The target is thioredoxin from Bacillaceae: MIDLSKEDIARFISTEKTGLIYFYTPICGTCQMASKMLEVVAQLTPTIKIGKADLNYMPELAKQFEVISVPCLLIIKDGVIVEKVFAFHSVLFLQDKVNQHLL

The starting nanobody, numbered sequentially along its chain, is: QVQLQESGGGLVMTGGSLRLSCAVSGRTSSLDRMAWFRQAPGKEREFVSGMWLISGLTYSADSVKDRFTISRDKTKNTVYLQMNSLKPEDTAVYYCAAARPGPGPLGLRESLMNYWGQGTQVTVSS

In silico complex, binder last:
């Protein structure tokens, strides 16, 4: 997964990109497992861009994009959030979400 | 209702600077994005620079990102475009635009804007 700055996120949305943005913080206990699941999703769907963002460096985006907790996955199609995922049940669950919205 | 009024346009020499202002009146709490667009004679209107108002996040077109800066004064309900190192190709009518919230975060493209100002002319001469 690629590390995203808030400037990278602004460009992604404004140039109407398609992919996944994963929000986390270093002290988030469940974010370690969420990150592992997303690394597997990245290997299984290499055509889909997956970036990660440390919300500590961009807390204002939590309010703007209504990221109410971490881990949070934004599924983005053509610059528009089509779903936010807070419960990362399994790799299969996440892959089904990617297939449903992006493939 | 929301009303947008641009000001600060004019004639300037190549390499010069201008600051455009967009005064916002009405139900400003119903807005979540503001942006500047421009239209040169015979060309389509194009995006210049924009801001997501809740976060303060900004984005500018590659052609201007090192020269133009969008900013906001919340106390005056005013958005600015600081334009530095102006070039003749920056000559255009500059429009302020604003958008209401929608489902999920939305970008800054022209078709997403709900309110438009009347525009202010910027002319950059050699």
């Amino acid at each position: 997964m690629i590390d995203l700055s808030k400037e990278d996120i602004a460009r992604f949305i404004s140039t109407e990109k398609t992919g996944l943005i994963y929000f986390y913080t270093p002290i988030c206990g469940t974010c370690q497992m969420a990150s592992k699941m997303l690394e597997v999703v990245a290997q299984l769907t290499p055509t889909i861009k997956i970036g990660k963002a440390d919300l500590n460096y961009m807390p204002e985006l939590a309010k703007q994009f209504e990221v109410i907790s971490v881990p949070c996955l934004l599924i983005i199609k053509d610059g528009v959030i089509v779903e936010k995922v807070f419960a990362f049940h399994s790799v299969l669950f996440l892959q089904d979400k990617v297939n449903q919205h992006l493939l | 209702q929301v009303q947008l009024q641009e000001s600060g346009g004019g004639l300037v020499m190549t390499g010069g600077s201008l600051r455009l202002s967009c005064a916002v009146s009405g139900r400003t709490s119903s807005l979540d994005r503001m942006a500047w667009f421009r239209q040169a004679p015979g060309k389509e209107r194009e995006f210049v620079s924009g801001m997501w108002l809740i976060s303060g996040l900004t984005y500018s077109a590659d052609s201007v990102k090192d020269r133009f800066t969008i900013s906001r004064d919340k106390t005056k309900n005013t958005v600015y475009l600081q334009m530095n190192s102006l070039k003749p190709e920056d000559t255009a009518v500059y429009y302020c635009a604003a958008a209401r919230p929608g489902p999920g975060p939305l970008g800054l493209r022209e078709s997403l804007m709900n309110y438009w100002g009347q525009g202010t002319q910027v002319t950059v001469s050699s």

All structures and binding outcomes here are computed predictions, with no affinity measurements behind them.

The first mutant, Ser55→Leu in the nanobody's CDR2, is predicted to impair binding severely. Ser55 lies against Glu60 and Gln64 on a target helix and hydrogen-bonds to Gln64 through both backbone and side chain. With leucine, the model finds no reliable way to place the nanobody. Leucine is bulkier and has no hydroxyl, and either difference could matter against these polar residues.

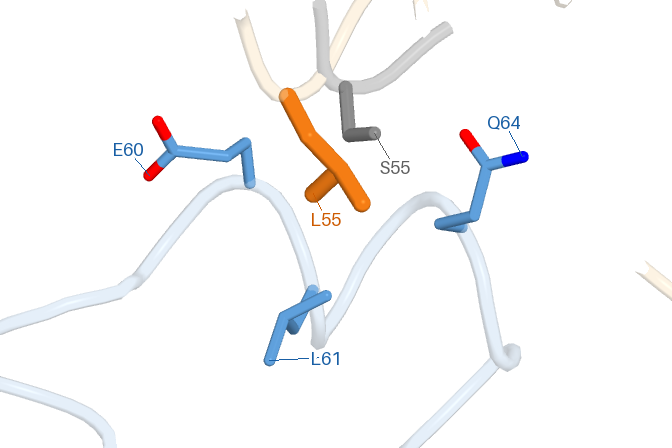
Ser55→Leu near target Glu60, Leu61 and Gln64, with the old side chain gray, the new one orange and target residues blue. These views use one predicted model apiece and draw its polar contacts as dashes; the text counts only contacts that most of the models share.

Combining Ser55→Tyr with Tyr59→Ile, both in CDR2, gives a far poorer predicted binder than the starting design. Tyrosine puts a large ring where serine meets target Glu60 and Gln64, while isoleucine removes the ring that rests on target Ala10, Arg11 and Ser14. The resulting complex is too uncertain to interpret. Crowding at position 55 is plausible, but the two mutations cannot be judged separately.

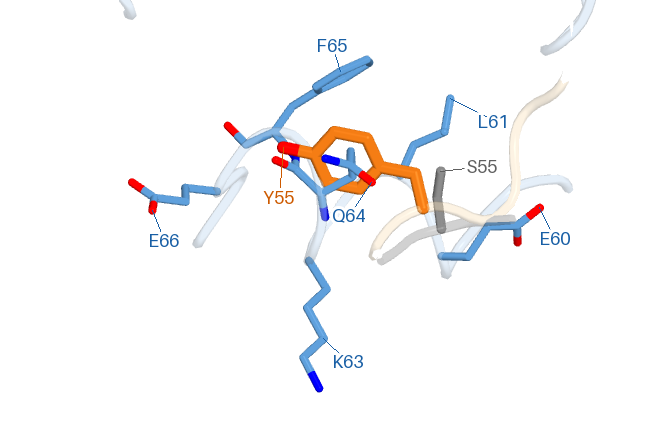
Ser55→Tyr, overlaid on the earlier pose, with target residues Glu60, Leu61 and Lys63 to Glu66.

Leu106→Ile, in CDR3, is predicted to improve binding. Leucine contacts Val80 on a target strand, whereas isoleucine settles against the target's Ile13, Phe65 and Ile81, a hydrophobic patch where helices and strand meet. The two side chains are the same size, so the gain probably comes from shape: branching next to the backbone seems to direct the nonpolar surface into this patch. This mutant becomes the best design so far.

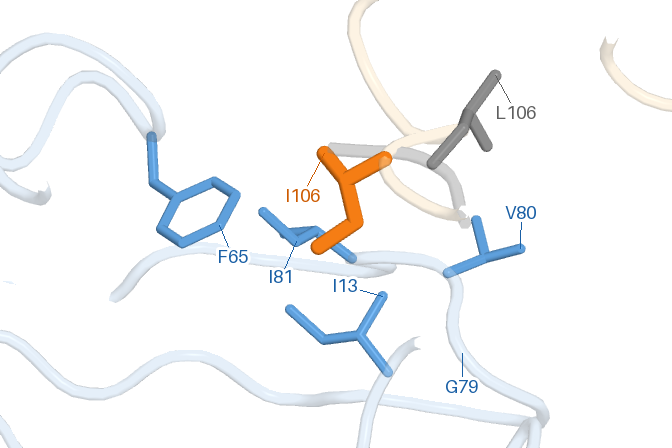
Leu106→Ile among target Ile13, Phe65, Gly79, Val80 and Ile81.

With Gly107→Asp and Leu108→Arg added in CDR3, the nanobody is much less likely to bind, by the model. The original residues only graze the target, Gly107 at Ile13 and Gly79, and Leu108 at Ser14. No dependable arrangement emerges for the mutant. Losing glycine's flexibility or bringing charges alongside the hydrophobic patch could each disturb the loop, and the pair is discarded.

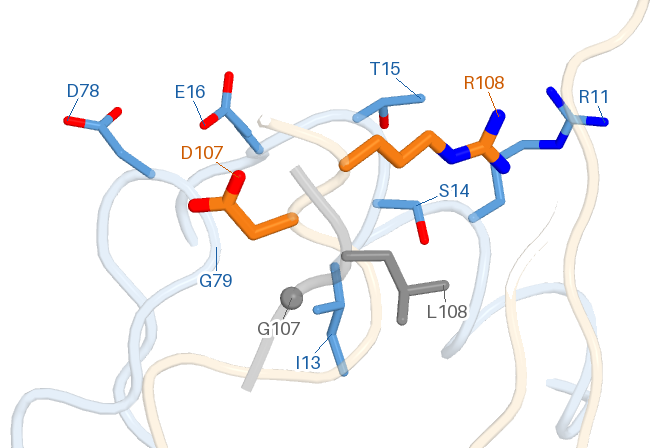
Gly107→Asp and Leu108→Arg, overlaid on the earlier pose, near target Arg11, Ile13 to Glu16, Asp78 and Gly79.

Ile54→Leu, in CDR2, leaves predicted binding about where it was. Isoleucine lies along target Lys63 and Gln64, and its backbone hydrogen-bonds to Gln64. Leucine keeps both kinds of interaction with Gln64 but gives up the contact with Lys63, apparently at little cost. The best design so far retains isoleucine.

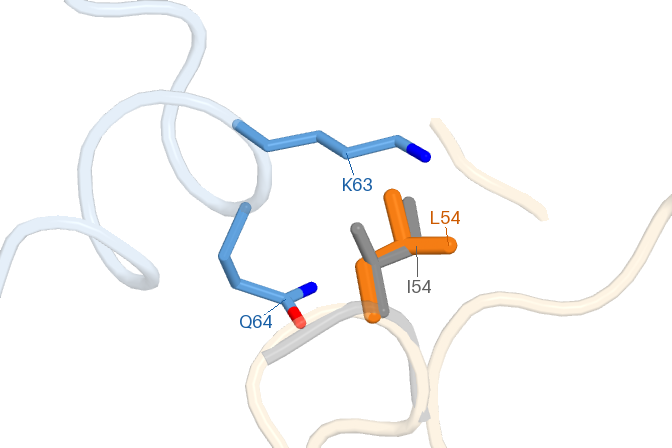
Ile54→Leu beside target Lys63 and Gln64.

Ser55→Met is expected to hurt badly. Methionine keeps the backbone hydrogen bond to target Gln64, loses serine's side-chain bond, and extends its contacts beyond Glu60 and Gln64 to Leu61 and Phe65. Elsewhere, the nanobody's Asp32 gains a hydrogen bond to target Gln64 and its Leu57 reaches target Glu7, while its Tyr59 leaves target Ala10. These shifts suggest that the longer side chain fits only by displacing its neighbours, so the extra contact brings no benefit.

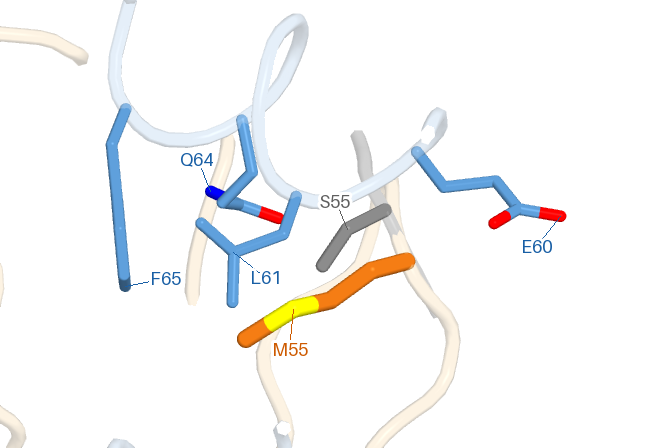
Ser55→Met with target Glu60, Leu61, Gln64 and Phe65.

The CDR3 mutation Gly104→Tyr makes no appreciable difference to predicted binding. Gly104 forms a backbone-to-backbone hydrogen bond with Ile81 on the target strand. Tyrosine preserves it and lays its ring against target Ile81 and Lys84. The added surface may merely offset the loss of glycine's conformational freedom, and the mutation is not kept.

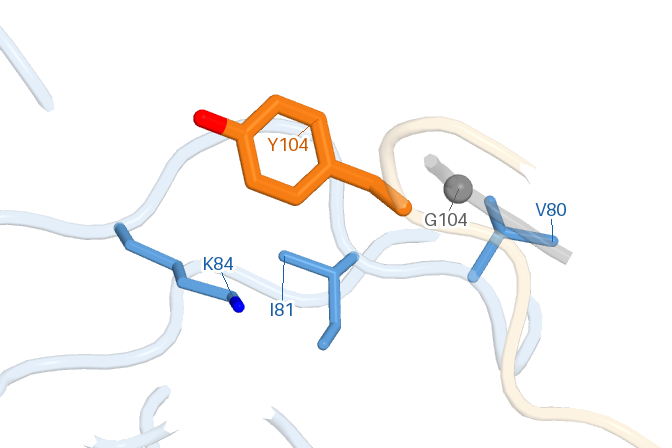
Gly104→Tyr near target Val80, Ile81 and Lys84.

Ile54→Thr yields a much poorer predicted binder. Threonine still touches target Lys63 and Gln64 and retains the backbone hydrogen bond to Gln64, so the contacts alone do not explain the drop. Since leucine is tolerated here, the position may need a sizeable hydrophobic group to cover the aliphatic stems of these target side chains, which the smaller, polar threonine would do less well.

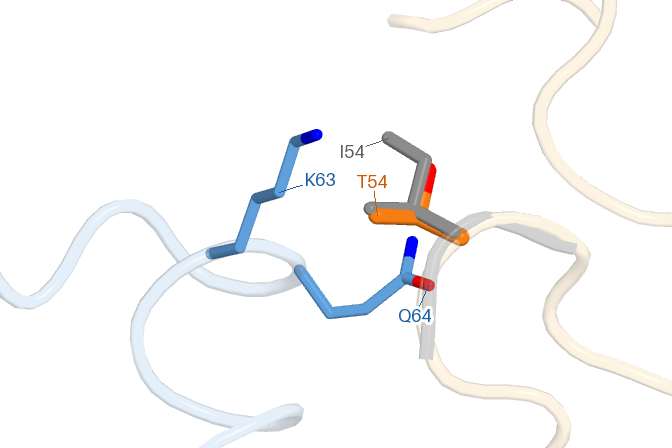
Ile54→Thr beside target Lys63 and Gln64.

Shortening a CDR2 side chain through Leu57→Val is predicted to impair binding sharply. Leucine spans the target's Lys6, Ala10 and Leu61, bridging neighbouring helices, but valine reaches only Ala10. The nanobody also shifts: its Trp52 and Tyr59 come away from target Ala10, and its Asp62 loses a salt bridge to target Arg11. New CDR3 contacts with target Val80 and Ile81 do not compensate. Leucine's reach probably helps seat all of CDR2.

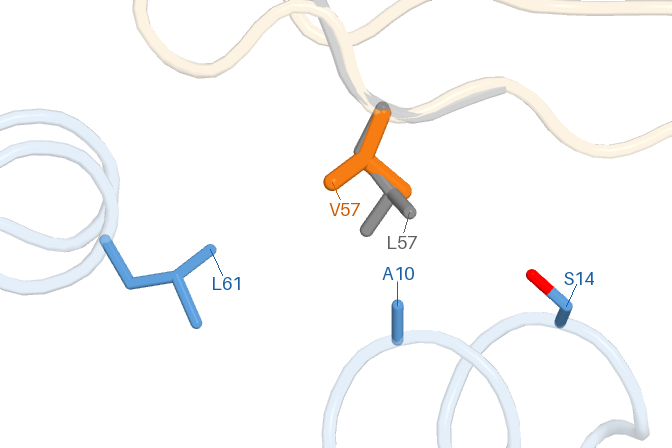
Leu57→Val near target Ala10, Ser14 and Leu61, with the old binder overlaid on the new pose.

Ser55→Ala is expected to help. Alanine keeps the contacts with target Glu60 and Gln64 and the backbone hydrogen bond to Gln64, surrendering only the bond made by serine's hydroxyl. That bond therefore appears dispensable, and the poor predictions for leucine and methionine are better explained by their bulk. A methyl group may fit this tight spot without the cost of stripping water from a hydroxyl. Ala55 joins Ile106 in the best design so far.

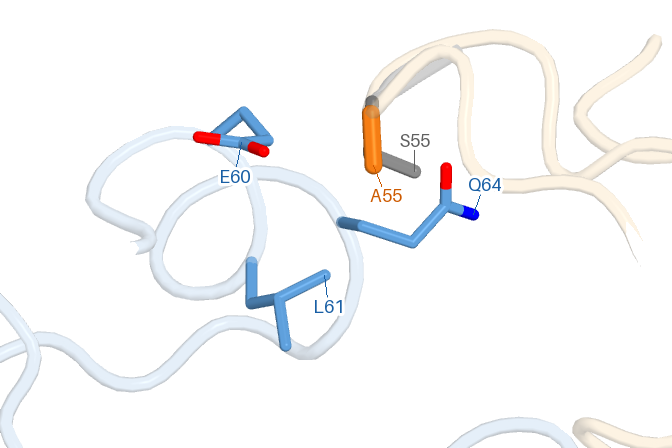
Ser55→Ala with target Glu60, Leu61 and Gln64.

The CDR3 double mutant Pro101→Ala and Arg109→Gly is a better predicted binder. Position 101 has no lasting contact with the target before or after. Arg109 lies against target Glu16 and forms a salt bridge with it, whereas Gly109 makes a backbone-to-backbone hydrogen bond with Thr15 in the same target loop. The nanobody's Phe47 now meets target Thr15, its Tyr59 hydrogen-bonds to target Ser14, and its Ile106 reaches target Ile76, although its Asp62 loses the salt bridge to target Arg11. A more pliable CDR3 may be settling closer to the surface. Neither mutation can be credited alone, and both are carried forward.

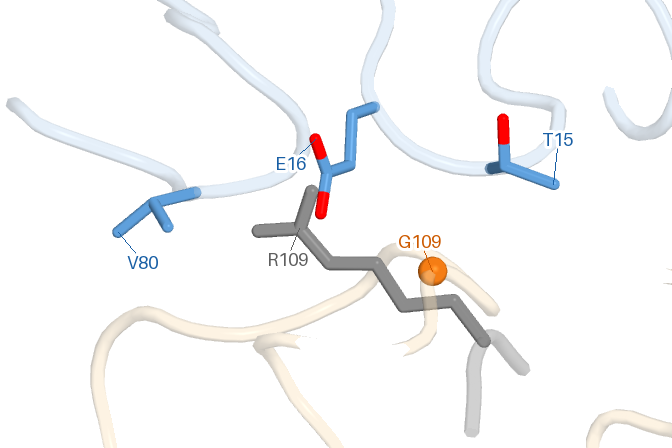
Arg109→Gly near target Thr15, Glu16 and Val80.

By the model, Tyr59→Arg makes the nanobody far less likely to bind. In the best design so far, this tyrosine covers the target's Ala10, Arg11 and Ser14 and hydrogen-bonds to Ser14. The arginine mutant cannot be positioned with any certainty. It exchanges a flat ring for a flexible, positively charged chain next to target Arg11, so both lost packing and repulsion are plausible causes.

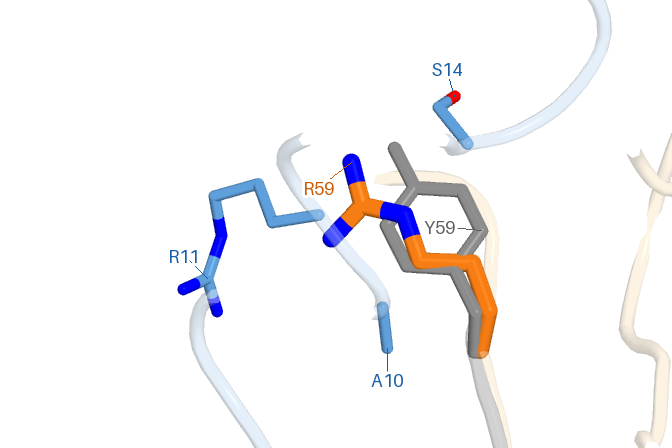
Tyr59→Arg, overlaid on the earlier pose, near target Ala10, Arg11 and Ser14.

Ile106→Met is predicted to impair binding greatly. Methionine touches the same target residues as isoleucine, Ile13, Phe65, Ile76 and Ile81, and keeps the backbone hydrogen bond with Gly79. The nanobody's Trp52 gains contact with target Ser14 as its Tyr59 loses the hydrogen bond there. Such modest changes hardly account for the outcome. Taken with the earlier leucine, the result suggests that the patch prefers isoleucine's compact, more rigid shape.

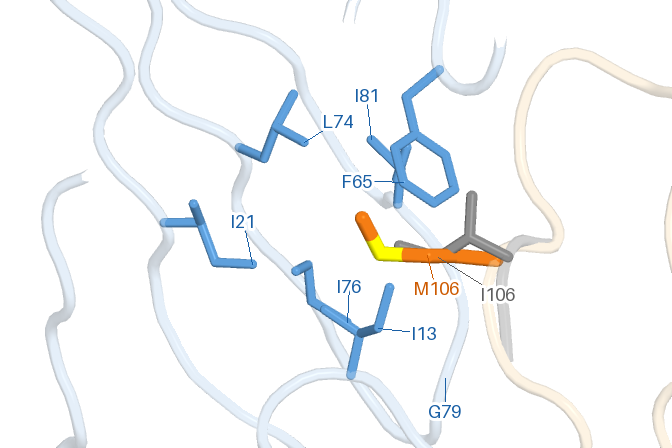
Ile106→Met among target Ile13, Ile21, Phe65, Leu74, Ile76, Gly79 and Ile81.

Together, Leu57→Gln and Gly109→Leu are expected to hurt considerably. Glutamine brings a polar amide to the site where leucine rests on target Lys6 and Ala10, and the new leucine adds bulk where Gly109 bonds to the backbone of target Thr15. The model settles on no convincing complex. Given the valine result, position 57 is a reasonable suspect, but either mutation could be responsible.

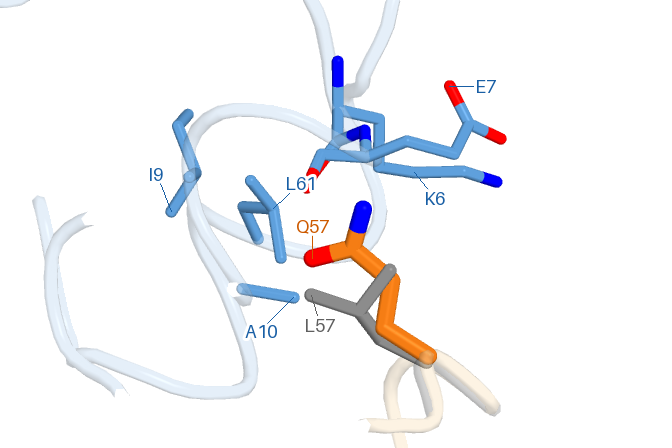
Leu57→Gln, overlaid on the earlier pose, near target Lys6, Glu7, Ile9, Ala10 and Leu61.

Gly104→Met produces a far poorer predicted binder. The backbone hydrogen bond to target Ile81 survives, and methionine adds contacts with Ile81 and Val82. However, the nanobody's Phe47 and Leu108 let go of target Thr15, and its Tyr59 no longer bonds to target Ser14. Size alone is an unlikely cause, since tyrosine is tolerated here in an earlier design. The present CDR3 may be more easily pulled away from the target loop.

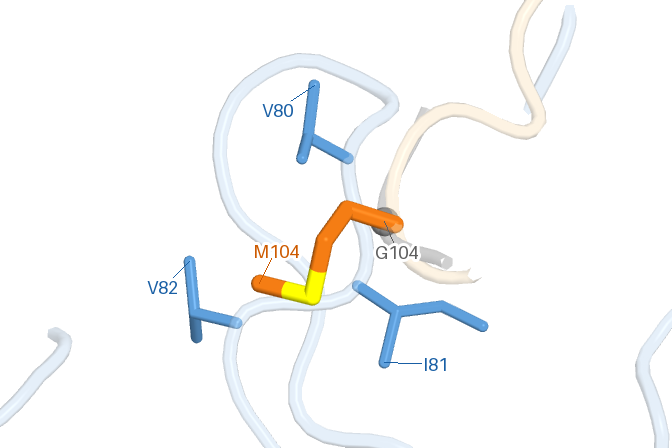
Gly104→Met beside target Val80, Ile81 and Val82.

With Leu57→Phe, binding becomes much less likely, by the model. The ring keeps leucine's contacts with target Lys6 and Ala10 and also reaches Leu61. Yet the nanobody's Phe47 and Leu108 again part from target Thr15, and its Tyr59 loses the bond to target Ser14, even though Leu108 gains contact with that serine. The larger ring may wedge the nanobody out of position. With valine apparently too short, this site seems closely matched to leucine.

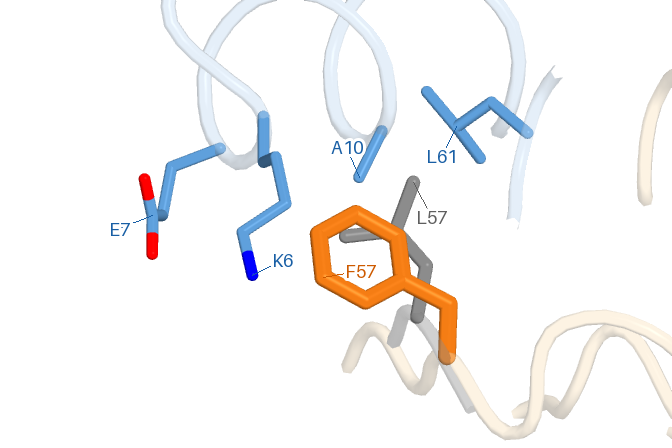
Leu57→Phe with target Lys6, Glu7, Ala10 and Leu61.

Gly109→Pro is predicted to impair binding drastically. Glycine pairs its backbone with that of target Thr15, while the proline mutant has no well-defined bound arrangement. Proline lacks an amide hydrogen to donate and tightly restricts the backbone, so it may prevent CDR3 from adopting a suitable shape.

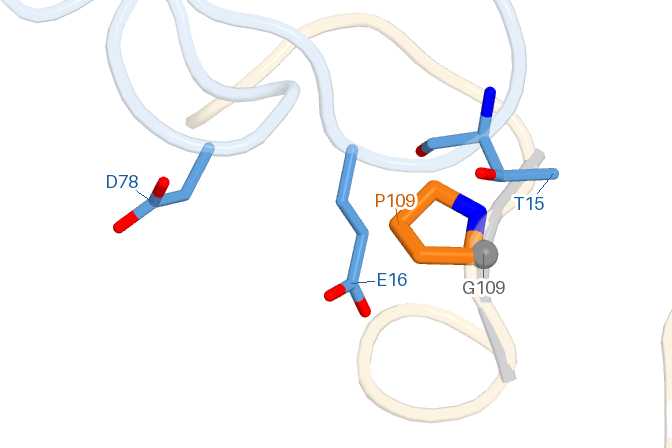
Gly109→Pro, overlaid on the earlier pose, near target Thr15, Glu16 and Asp78.

Gly109→Ile is expected neither to help nor to hurt noticeably. Isoleucine gives up the backbone bond to target Thr15 and only brushes Asp78 and Gly79. The nanobody's Phe47 leaves target Thr15, and its Tyr59 and Leu108 lose hydrogen bonds to target Ser14, while its Leu112 finds target Val80. CDR3 seems to have an alternative arrangement of similar quality, so neither glycine nor these bonds are indispensable, and proline's effect probably reflects its constrained backbone. Gly109 stays.

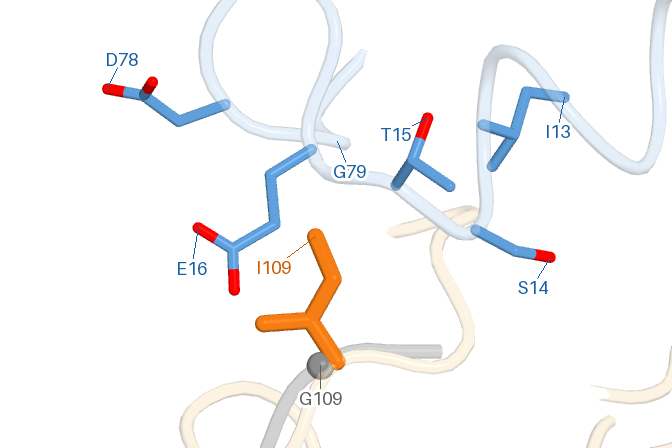
Gly109→Ile near target Ile13 to Glu16, Asp78 and Gly79.

Pairing Leu53→Arg in CDR2 with Leu108→Ile in CDR3 gives a poorer predicted binder. Either residue at position 53 makes only glancing contact with target Gln64, and Ile108 preserves leucine's backbone hydrogen bonds to target Ser14 and Thr15. The nanobody's Ser111 and Leu112 gain interactions with target Glu16, but its Asp32, in CDR1, loses a backbone hydrogen bond to target Gln64. That loss may contribute, though it cannot be assigned to either mutation, and neither is kept.

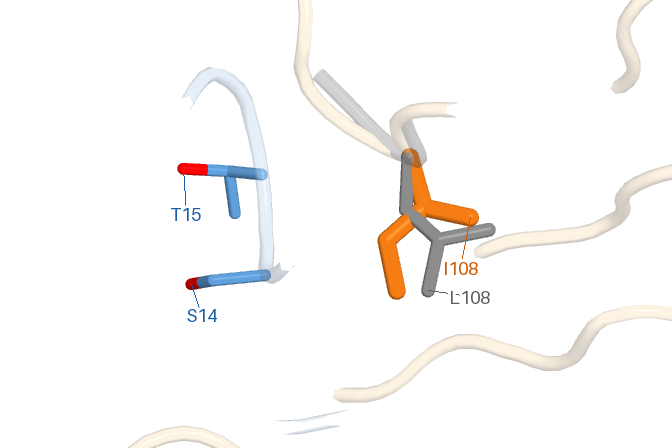
Leu108→Ile beside target Ser14 and Thr15.

The best design overall carries Ser55→Ala, Pro101→Ala, Leu106→Ile and Arg109→Gly. It is a far better predicted binder than the starting nanobody, with a confidently modelled interface, and its sequence is: QVQLQESGGGLVMTGGSLRLSCAVSGRTSSLDRMAWFRQAPGKEREFVSGMWLIAGLTYSADSVKDRFTISRDKTKNTVYLQMNSLKPEDTAVYYCAAARAGPGPIGLGESLMNYWGQGTQVTVSS

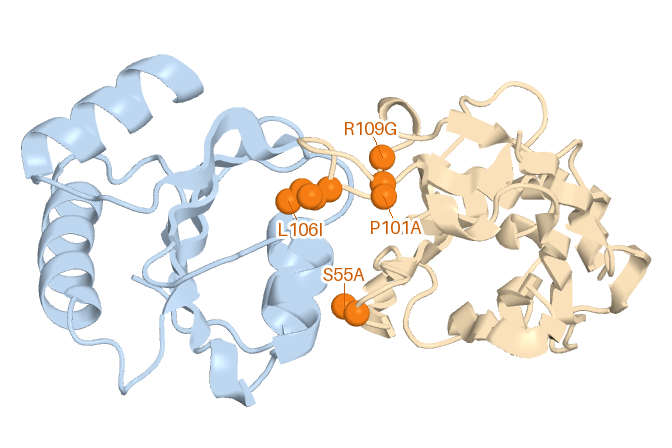
The final complex, with the target pale blue, the nanobody pale orange and the side chains that differ from the start as orange spheres.

Against this thioredoxin, the predictions favor closely fitted hydrophobic side chains supported by backbone hydrogen bonds. On the target's helices, CDR2 does best with isoleucine or leucine at position 54 beside Gln64, a small alanine at 55 against Glu60 and Gln64, leucine at 57 over Lys6 and Ala10, and tyrosine at 59 across Ala10, Arg11 and Ser14. The nanobody's Trp52, never varied, contacts target Ala10, Ile13, Gln64 and Phe65. In CDR3, isoleucine at 106 is preferred for the target patch formed by Ile13, Phe65, Ile76 and Ile81. Around it, the backbone of nanobody residues 104 and 106 to 109 bonds to target Ile81, Gly79, Ser14 and Thr15. Glycine suits positions 104, 107 and 109, although isoleucine does about as well at 109.

The predictions weigh against bulk at nanobody position 55, threonine at 54, a shorter or aromatic residue at 57, arginine at 59, methionine at 104 or 106, proline at 109, and the charged pair at 107 and 108. The starting salt bridges to target Arg11 and Glu16 appear expendable, and a larger side chain that adds local contacts tends to fare poorly when it unsettles the rest of the interface.